The target is a four helix bundle protein from a Gemmatimonadota bacterium.

Target sequence: MGKVDGELINELQDRLIGMAAKSYRIANNLPASRVAAHVSSQLNRCSTSPAADYAEARGSESRKDFIHKMKVCLKELRETFVWLKLAKELELGSGPELDEAIAEADELIGIFVTSIATAKRNAKQLKL

Starting nanobody, numbered sequentially along the chain: QVQLQESGGGVVGPGGSLRLACAFSGRIEDIYKIAWFRQTPGEERDFVAAIILISGRTSYGDFVEGRFTITRDNAKNTVNLQMNFLKPEDTADYYCAAYAATGWGGFSRYWGQGTQVTVSS

Every structure and binding effect described here is predicted by computation, and none is measured.

## Variant 1: D30E, W104N

With D30E in CDR1 and W104N in CDR3, the nanobody comes out behind the starting design in the prediction. Glu30 keeps the salt bridge to target Arg121 but loses the hydrogen bond to Thr118, perhaps because it is one carbon longer. Asn104 trades tryptophan's contacts with target Arg63 and Phe66 for a hydrogen bond to Glu7. The starting design remains the current lead.

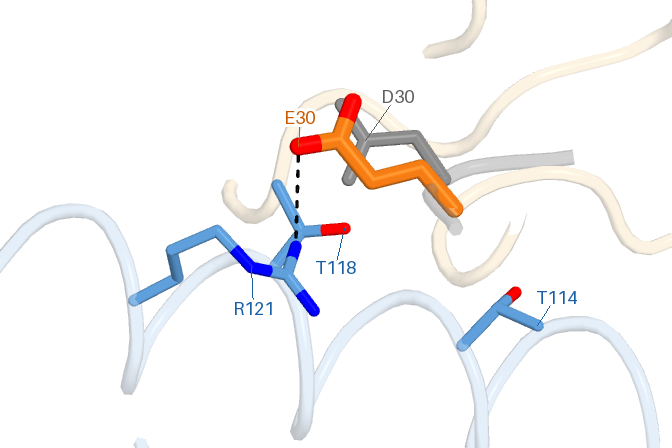
D30E beside target Thr114, Thr118 and Arg121, with the old side chain gray, the new one orange and target residues blue. In every panel, a dashed line is a polar contact in that particular model; some don't hold up in repeat predictions, and the text doesn't count them.

## Variant 2: E29D, S55Y

E29D and S55Y together are strongly disfavored by the calculation. Asp29 preserves a backbone hydrogen bond to target Arg121. In CDR2, Tyr55 rests against target Ile109 and gives up serine's hydrogen bond to Asp106, which suggests that a small hydroxyl suits this spot better than a ring.

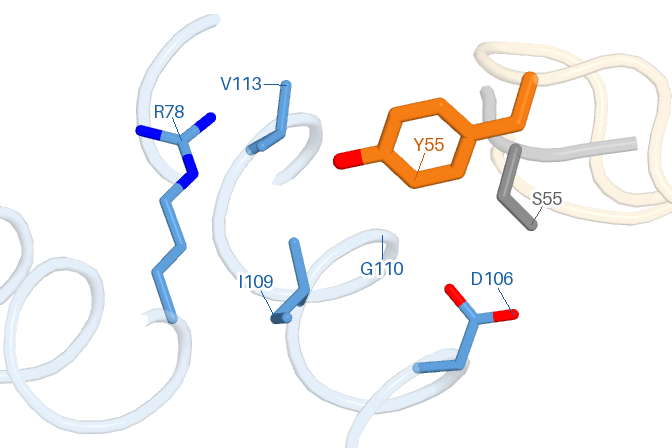
S55Y with target Asp106, Ile109, Gly110 and Val113.

## Variant 3: R27Y, R57S

The R27Y and R57S variant comes out far behind in the prediction. Arg27 hydrogen-bonds to target Asn122 and Gln125, whereas tyrosine finds no lasting partner. Ser57 can hydrogen-bond to target Asp106, but lacks arginine's salt bridge and its contact with Ala103. Either loss could be responsible.

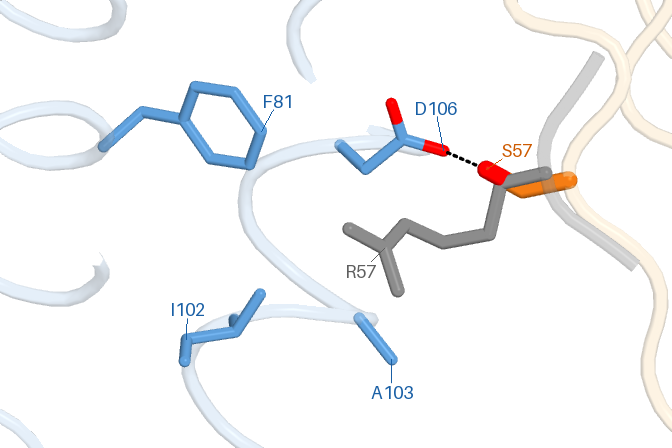
R57S near target Ala103 and Asp106.

## Variant 4: D30E, G103K

The calculation disfavors D30E paired with G103K. Here Glu30 still lies against target Thr118 but loses both the hydrogen bond and the Arg121 salt bridge. Lys103 only grazes target Thr118, Ala119 and Asn122, adding bulk and charge to CDR3 without a firm interaction.

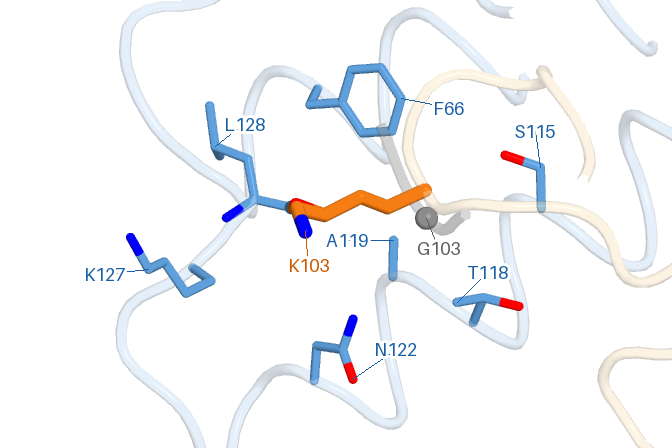
G103K among target Phe66, Thr118, Ala119 and Asn122.

## Variant 5: F107L, R109G

F107L with R109G comes out level with the current lead in the prediction and is not kept. Leu107 moves from phenylalanine's target partners, Ile9 and Glu11, to Leu8 and Ile111. Gly109 forfeits the salt bridge to target Glu7, and both positions lose their backbone hydrogen bonds. The new hydrophobic contacts may offset these losses.

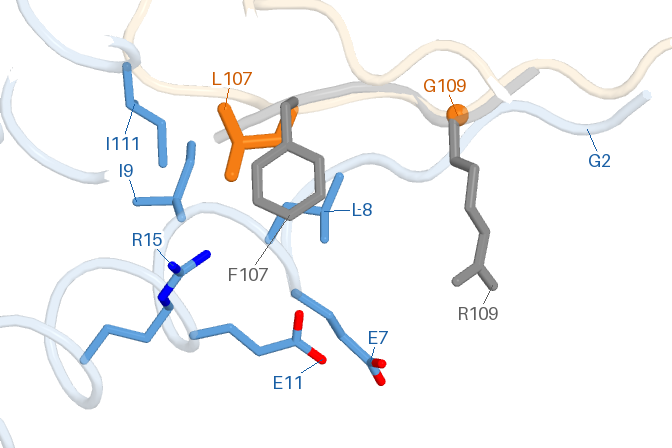
F107L and R109G with target Glu7, Leu8, Ile9 and Ile111.

## Variant 6: R57K, S108G

R57K plus S108G is heavily disfavored by the calculation. Lys57 retains the positive charge yet only brushes target Ala103 and Asp106, and binder Ser55 loses its bond to Asp106 too. Arginine's reach and broad guanidinium group may be what counts, although Gly108 also drops a contact with target Gly6.

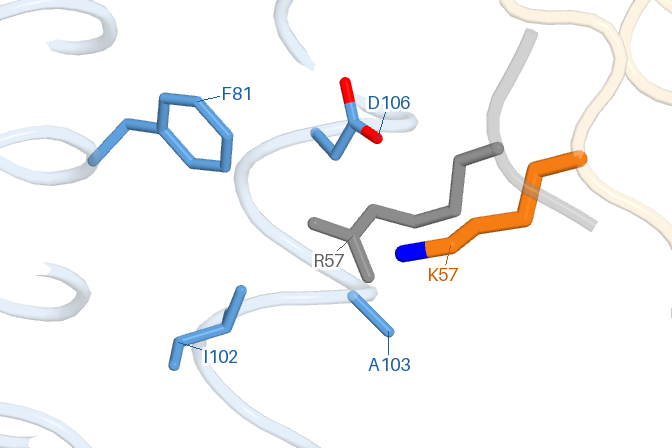
R57K facing target Ala103 and Asp106.

## Variant 7: I52L, F107L

I52L and F107L come out ahead in the prediction, and both are carried into the new current lead. Leu52 touches target Asp106 as well as Glu107. Leu107 settles against target Ile111, a good match for an aliphatic side chain, and this time keeps its backbone hydrogen bond with Ile9. Binder Tyr99 also gains contact with Ile9. Neither replacement can be credited alone.

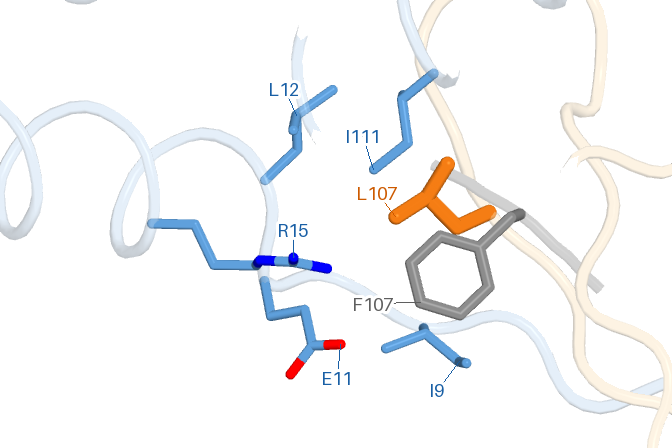
F107L near target Ile9, Glu11 and Ile111.

## Variant 8: D30E, W104N

On the updated lead, D30E and W104N are neither favored nor disfavored by the calculation, so the lead stands. Glu30 loses its polar links to target Thr118 and Arg121, and Asn104 leaves Ser62 and Arg63 and scarcely meets Phe66. The contacts do not explain why this pair now costs so little.

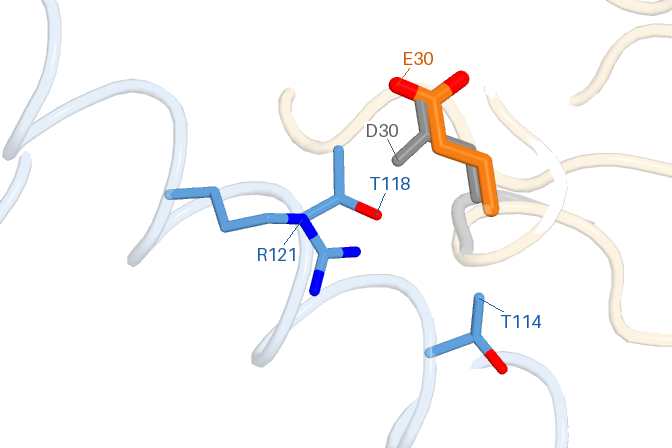
D30E with target Thr114, Thr118 and Arg121.

## Variant 9: Y32R, Y99F

Y32R combined with Y99F falls far behind in the prediction. No reliable binding arrangement emerges, so the new contacts are unknown. In the lead, Tyr32 covers target Ile111 and Thr114, a surface probably ill suited to a charge, while Tyr99 lies against Ile9.

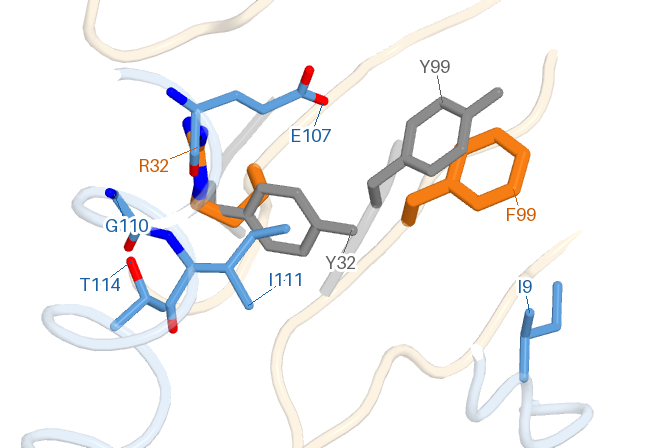
Y32R and Y99F with target Ile9, Ile111 and Thr114.

## Variant 10: E29D, L52T

The prediction puts E29D with L52T about even with the current lead, which is retained. Asp29 loses the backbone hydrogen bond to target Arg121, and the smaller Thr52 only skims Asp106 and Glu107. Neither of the original contacts appears essential.

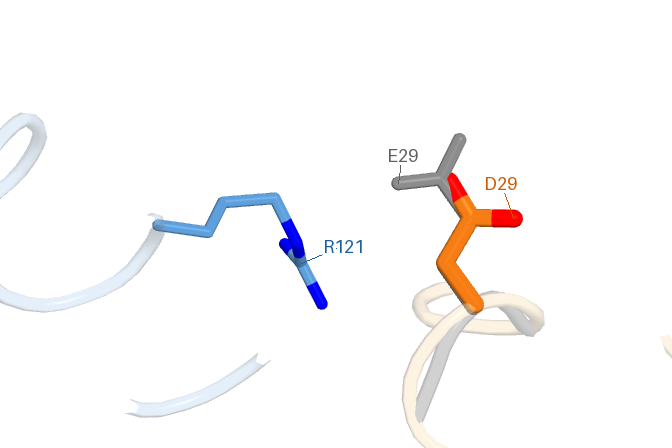
E29D beside target Arg121.

## Variant 11: D30E, I54V

D30E and I54V leave the prediction essentially unchanged and are not adopted. Glu30 again keeps only its nonpolar contact with target Thr118. Val54 sits over target Gly110 as isoleucine does, so the extra methyl group seems dispensable.

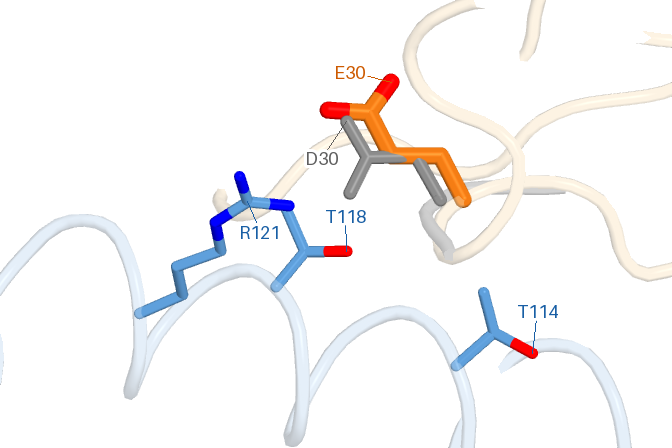
D30E near target Thr114, Thr118 and Arg121.

## Variant 12: I54N, W104N

The calculation favors I54N with W104N, and this variant becomes the current lead. Asn54 maintains the contact with target Gly110. Asn104 gives up tryptophan's contacts with target Ser62, Arg63 and Phe66 but forms a backbone hydrogen bond to Arg58, while binder Thr102 gains one to Asn122. CDR3 may be seated better, though W104N brings no gain alongside D30E, so its effect may depend on context.

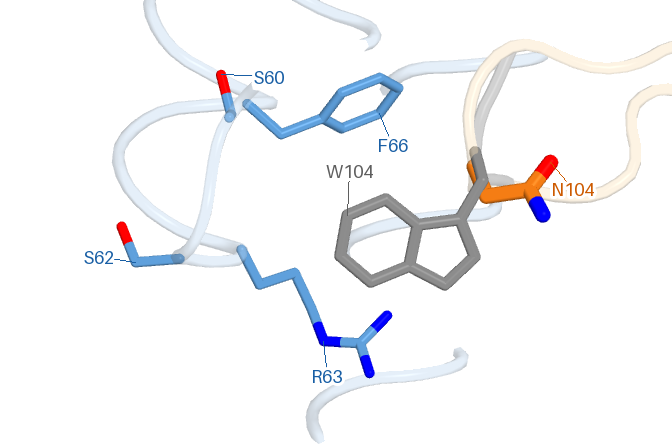
W104N with target Ser62, Arg63 and Phe66.

## Variant 13: L52I, G106R

L52I plus G106R ties, roughly, with the current lead in the prediction and is set aside. Ile52 keeps target Glu107 but loses Asp106. Binder Arg106, replacing a glycine with no steady partner, puts a like charge near target Arg58, and Asn104 loses its bond there. These apparent drawbacks have little net effect.

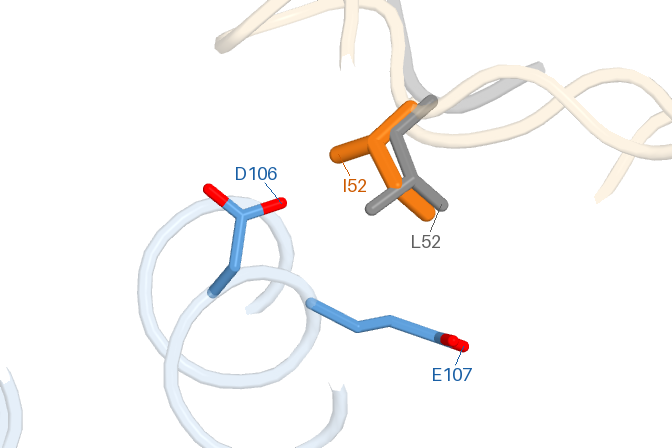
L52I against target Asp106 and Glu107.

## Variant 14: D30A, Y32V

D30A with Y32V is disfavored by the calculation. Alanine has no carboxylate, so the hydrogen bond to target Thr118 and the salt bridge to Arg121 disappear. Val32 still meets target Ile111 and Thr114, presumably over less area. Binder Leu107 also shifts its backbone pairing from target Ile9 to Leu8.

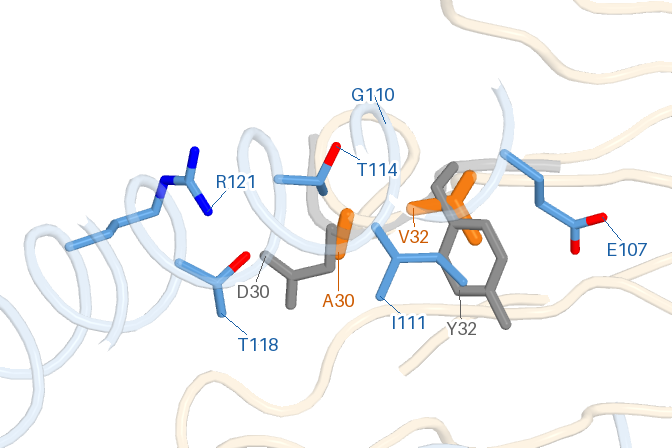
Y32V and D30A with target Ile111, Thr114, Thr118 and Arg121.

## Variant 15: Y32V, S55T

Y32V and S55T come out behind in the prediction. Val32 again holds tyrosine's two target partners. Thr55 has a hydroxyl but loses the hydrogen bond to target Asp106, possibly because its methyl group hinders the approach. Neighboring binder Asn54 also slips off target Gly110.

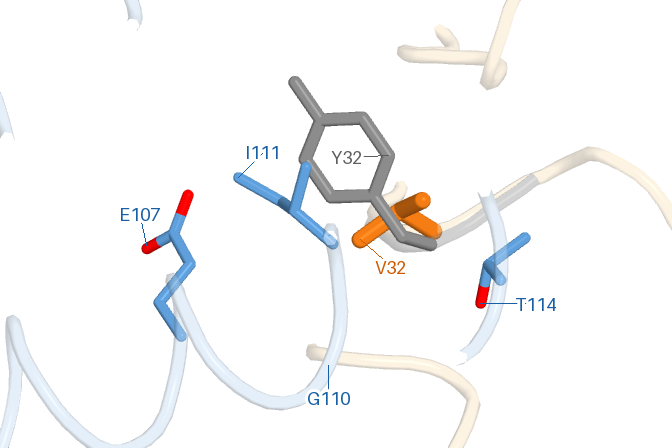
Y32V over target Ile111 and Thr114.

## Variant 16: E29F, Y32G

The calculation strongly disfavors E29F with Y32G. In this lead Glu29 forms a salt bridge with target Arg121, where phenylalanine manages only a backbone hydrogen bond. Gly32 leaves target Ile111 and hardly reaches Thr114, so CDR1 probably suffers from losing a charge pair and a ring at once.

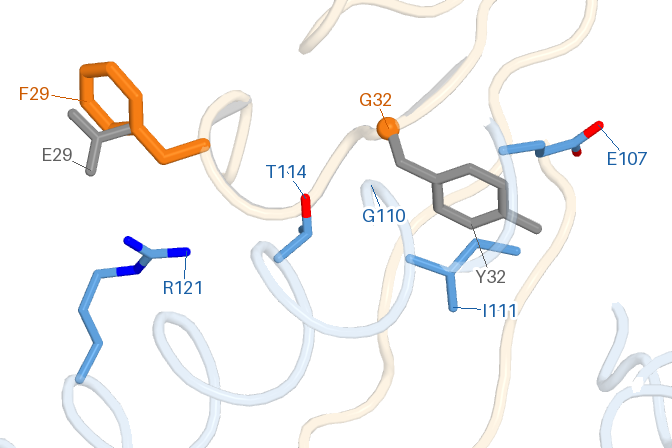
E29F and Y32G with target Ile111, Thr114 and Arg121.

## Variant 17: A101V, L107N

A101V and L107N come out on a par with the current lead in the prediction and are not kept. Val101 adds target Thr118 to its contacts with Thr114 and Ser115. Asn107 leaves target Ile111, touches Ile9 and Leu12, and hydrogen-bonds to Glu11 and the Asn10 backbone. Lost CDR1 contacts with target Thr114, Thr118 and Gln125 may cancel those gains.

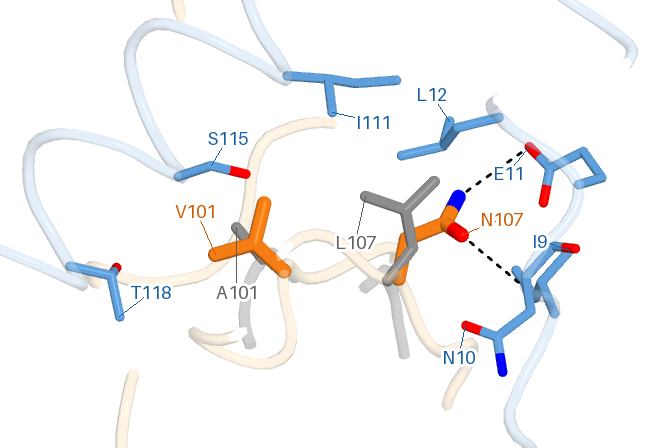
L107N and A101V with target Ile9, Asn10, Glu11, Leu12, Ser115 and Thr118.

## Variant 18: Y32L, G103Y

Y32L with G103Y ends up far behind in the prediction, without a trustworthy model of the complex. Leucine removes the ring from target Ile111 and Thr114. Gly103 lies near target Ser115, Thr118, Ala119 and Asn122, where a tyrosine may not fit, but that is an inference.

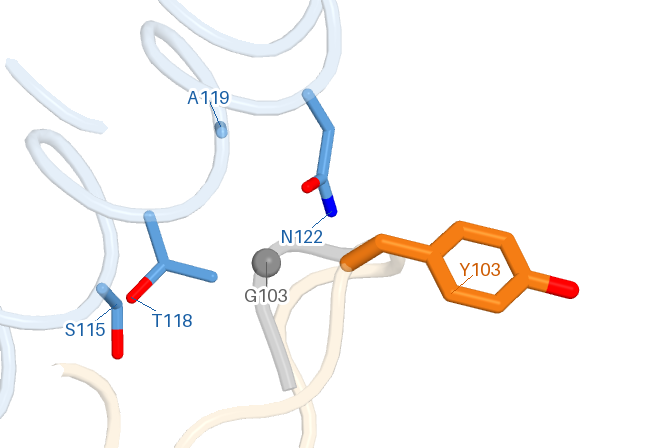
G103Y near target Ser115, Thr118, Ala119 and Asn122.

## What the target wants

The best design is variant 12, which carries I52L, I54N, W104N and F107L and comes out far ahead of the start in the prediction.

Final sequence: QVQLQESGGGVVGPGGSLRLACAFSGRIEDIYKIAWFRQTPGEERDFVAAILLNSGRTSYGDFVEGRFTITRDNAKNTVNLQMNFLKPEDTADYYCAAYAATGNGGLSRYWGQGTQVTVSS

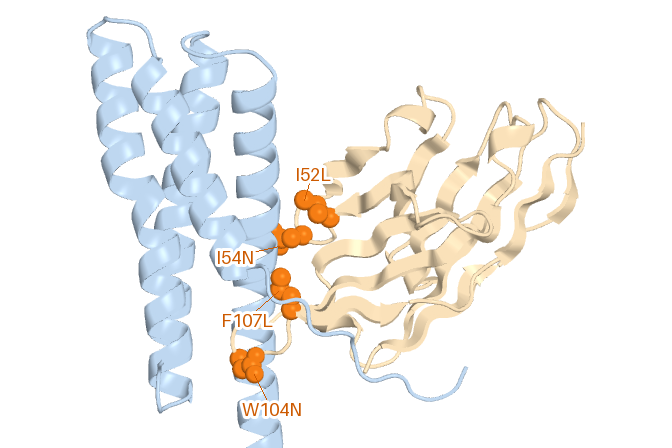
The final complex, with the target pale blue, the binder pale orange and side chains that differ from the start as orange spheres.

The predictions favor complementary charges along one target helix. Binder Arg57 and Ser55 engage target Asp106, Lys33 pairs with Glu107, and Glu29 and Asp30 meet Arg121, while Arg27 hydrogen-bonds to Asn122 and Gln125. Between the charged patches, target Ile111 and Thr114 are best covered by binder Tyr32.

In CDR3, the predictions favor backbone hydrogen bonds, including those from binder positions 107 and 109 to target Ile9 and Glu7. The favored combinations have leucine at binder positions 52 and 107 and asparagine at 54 and 104, though 52, 54 and 107 accept other modestly sized residues.

Avoid replacing binder Tyr32 or Arg57, enlarging Ser55, or putting a large side chain at Gly103. Every variant that does so comes out behind in the prediction, although each carries a second replacement that may share the cost.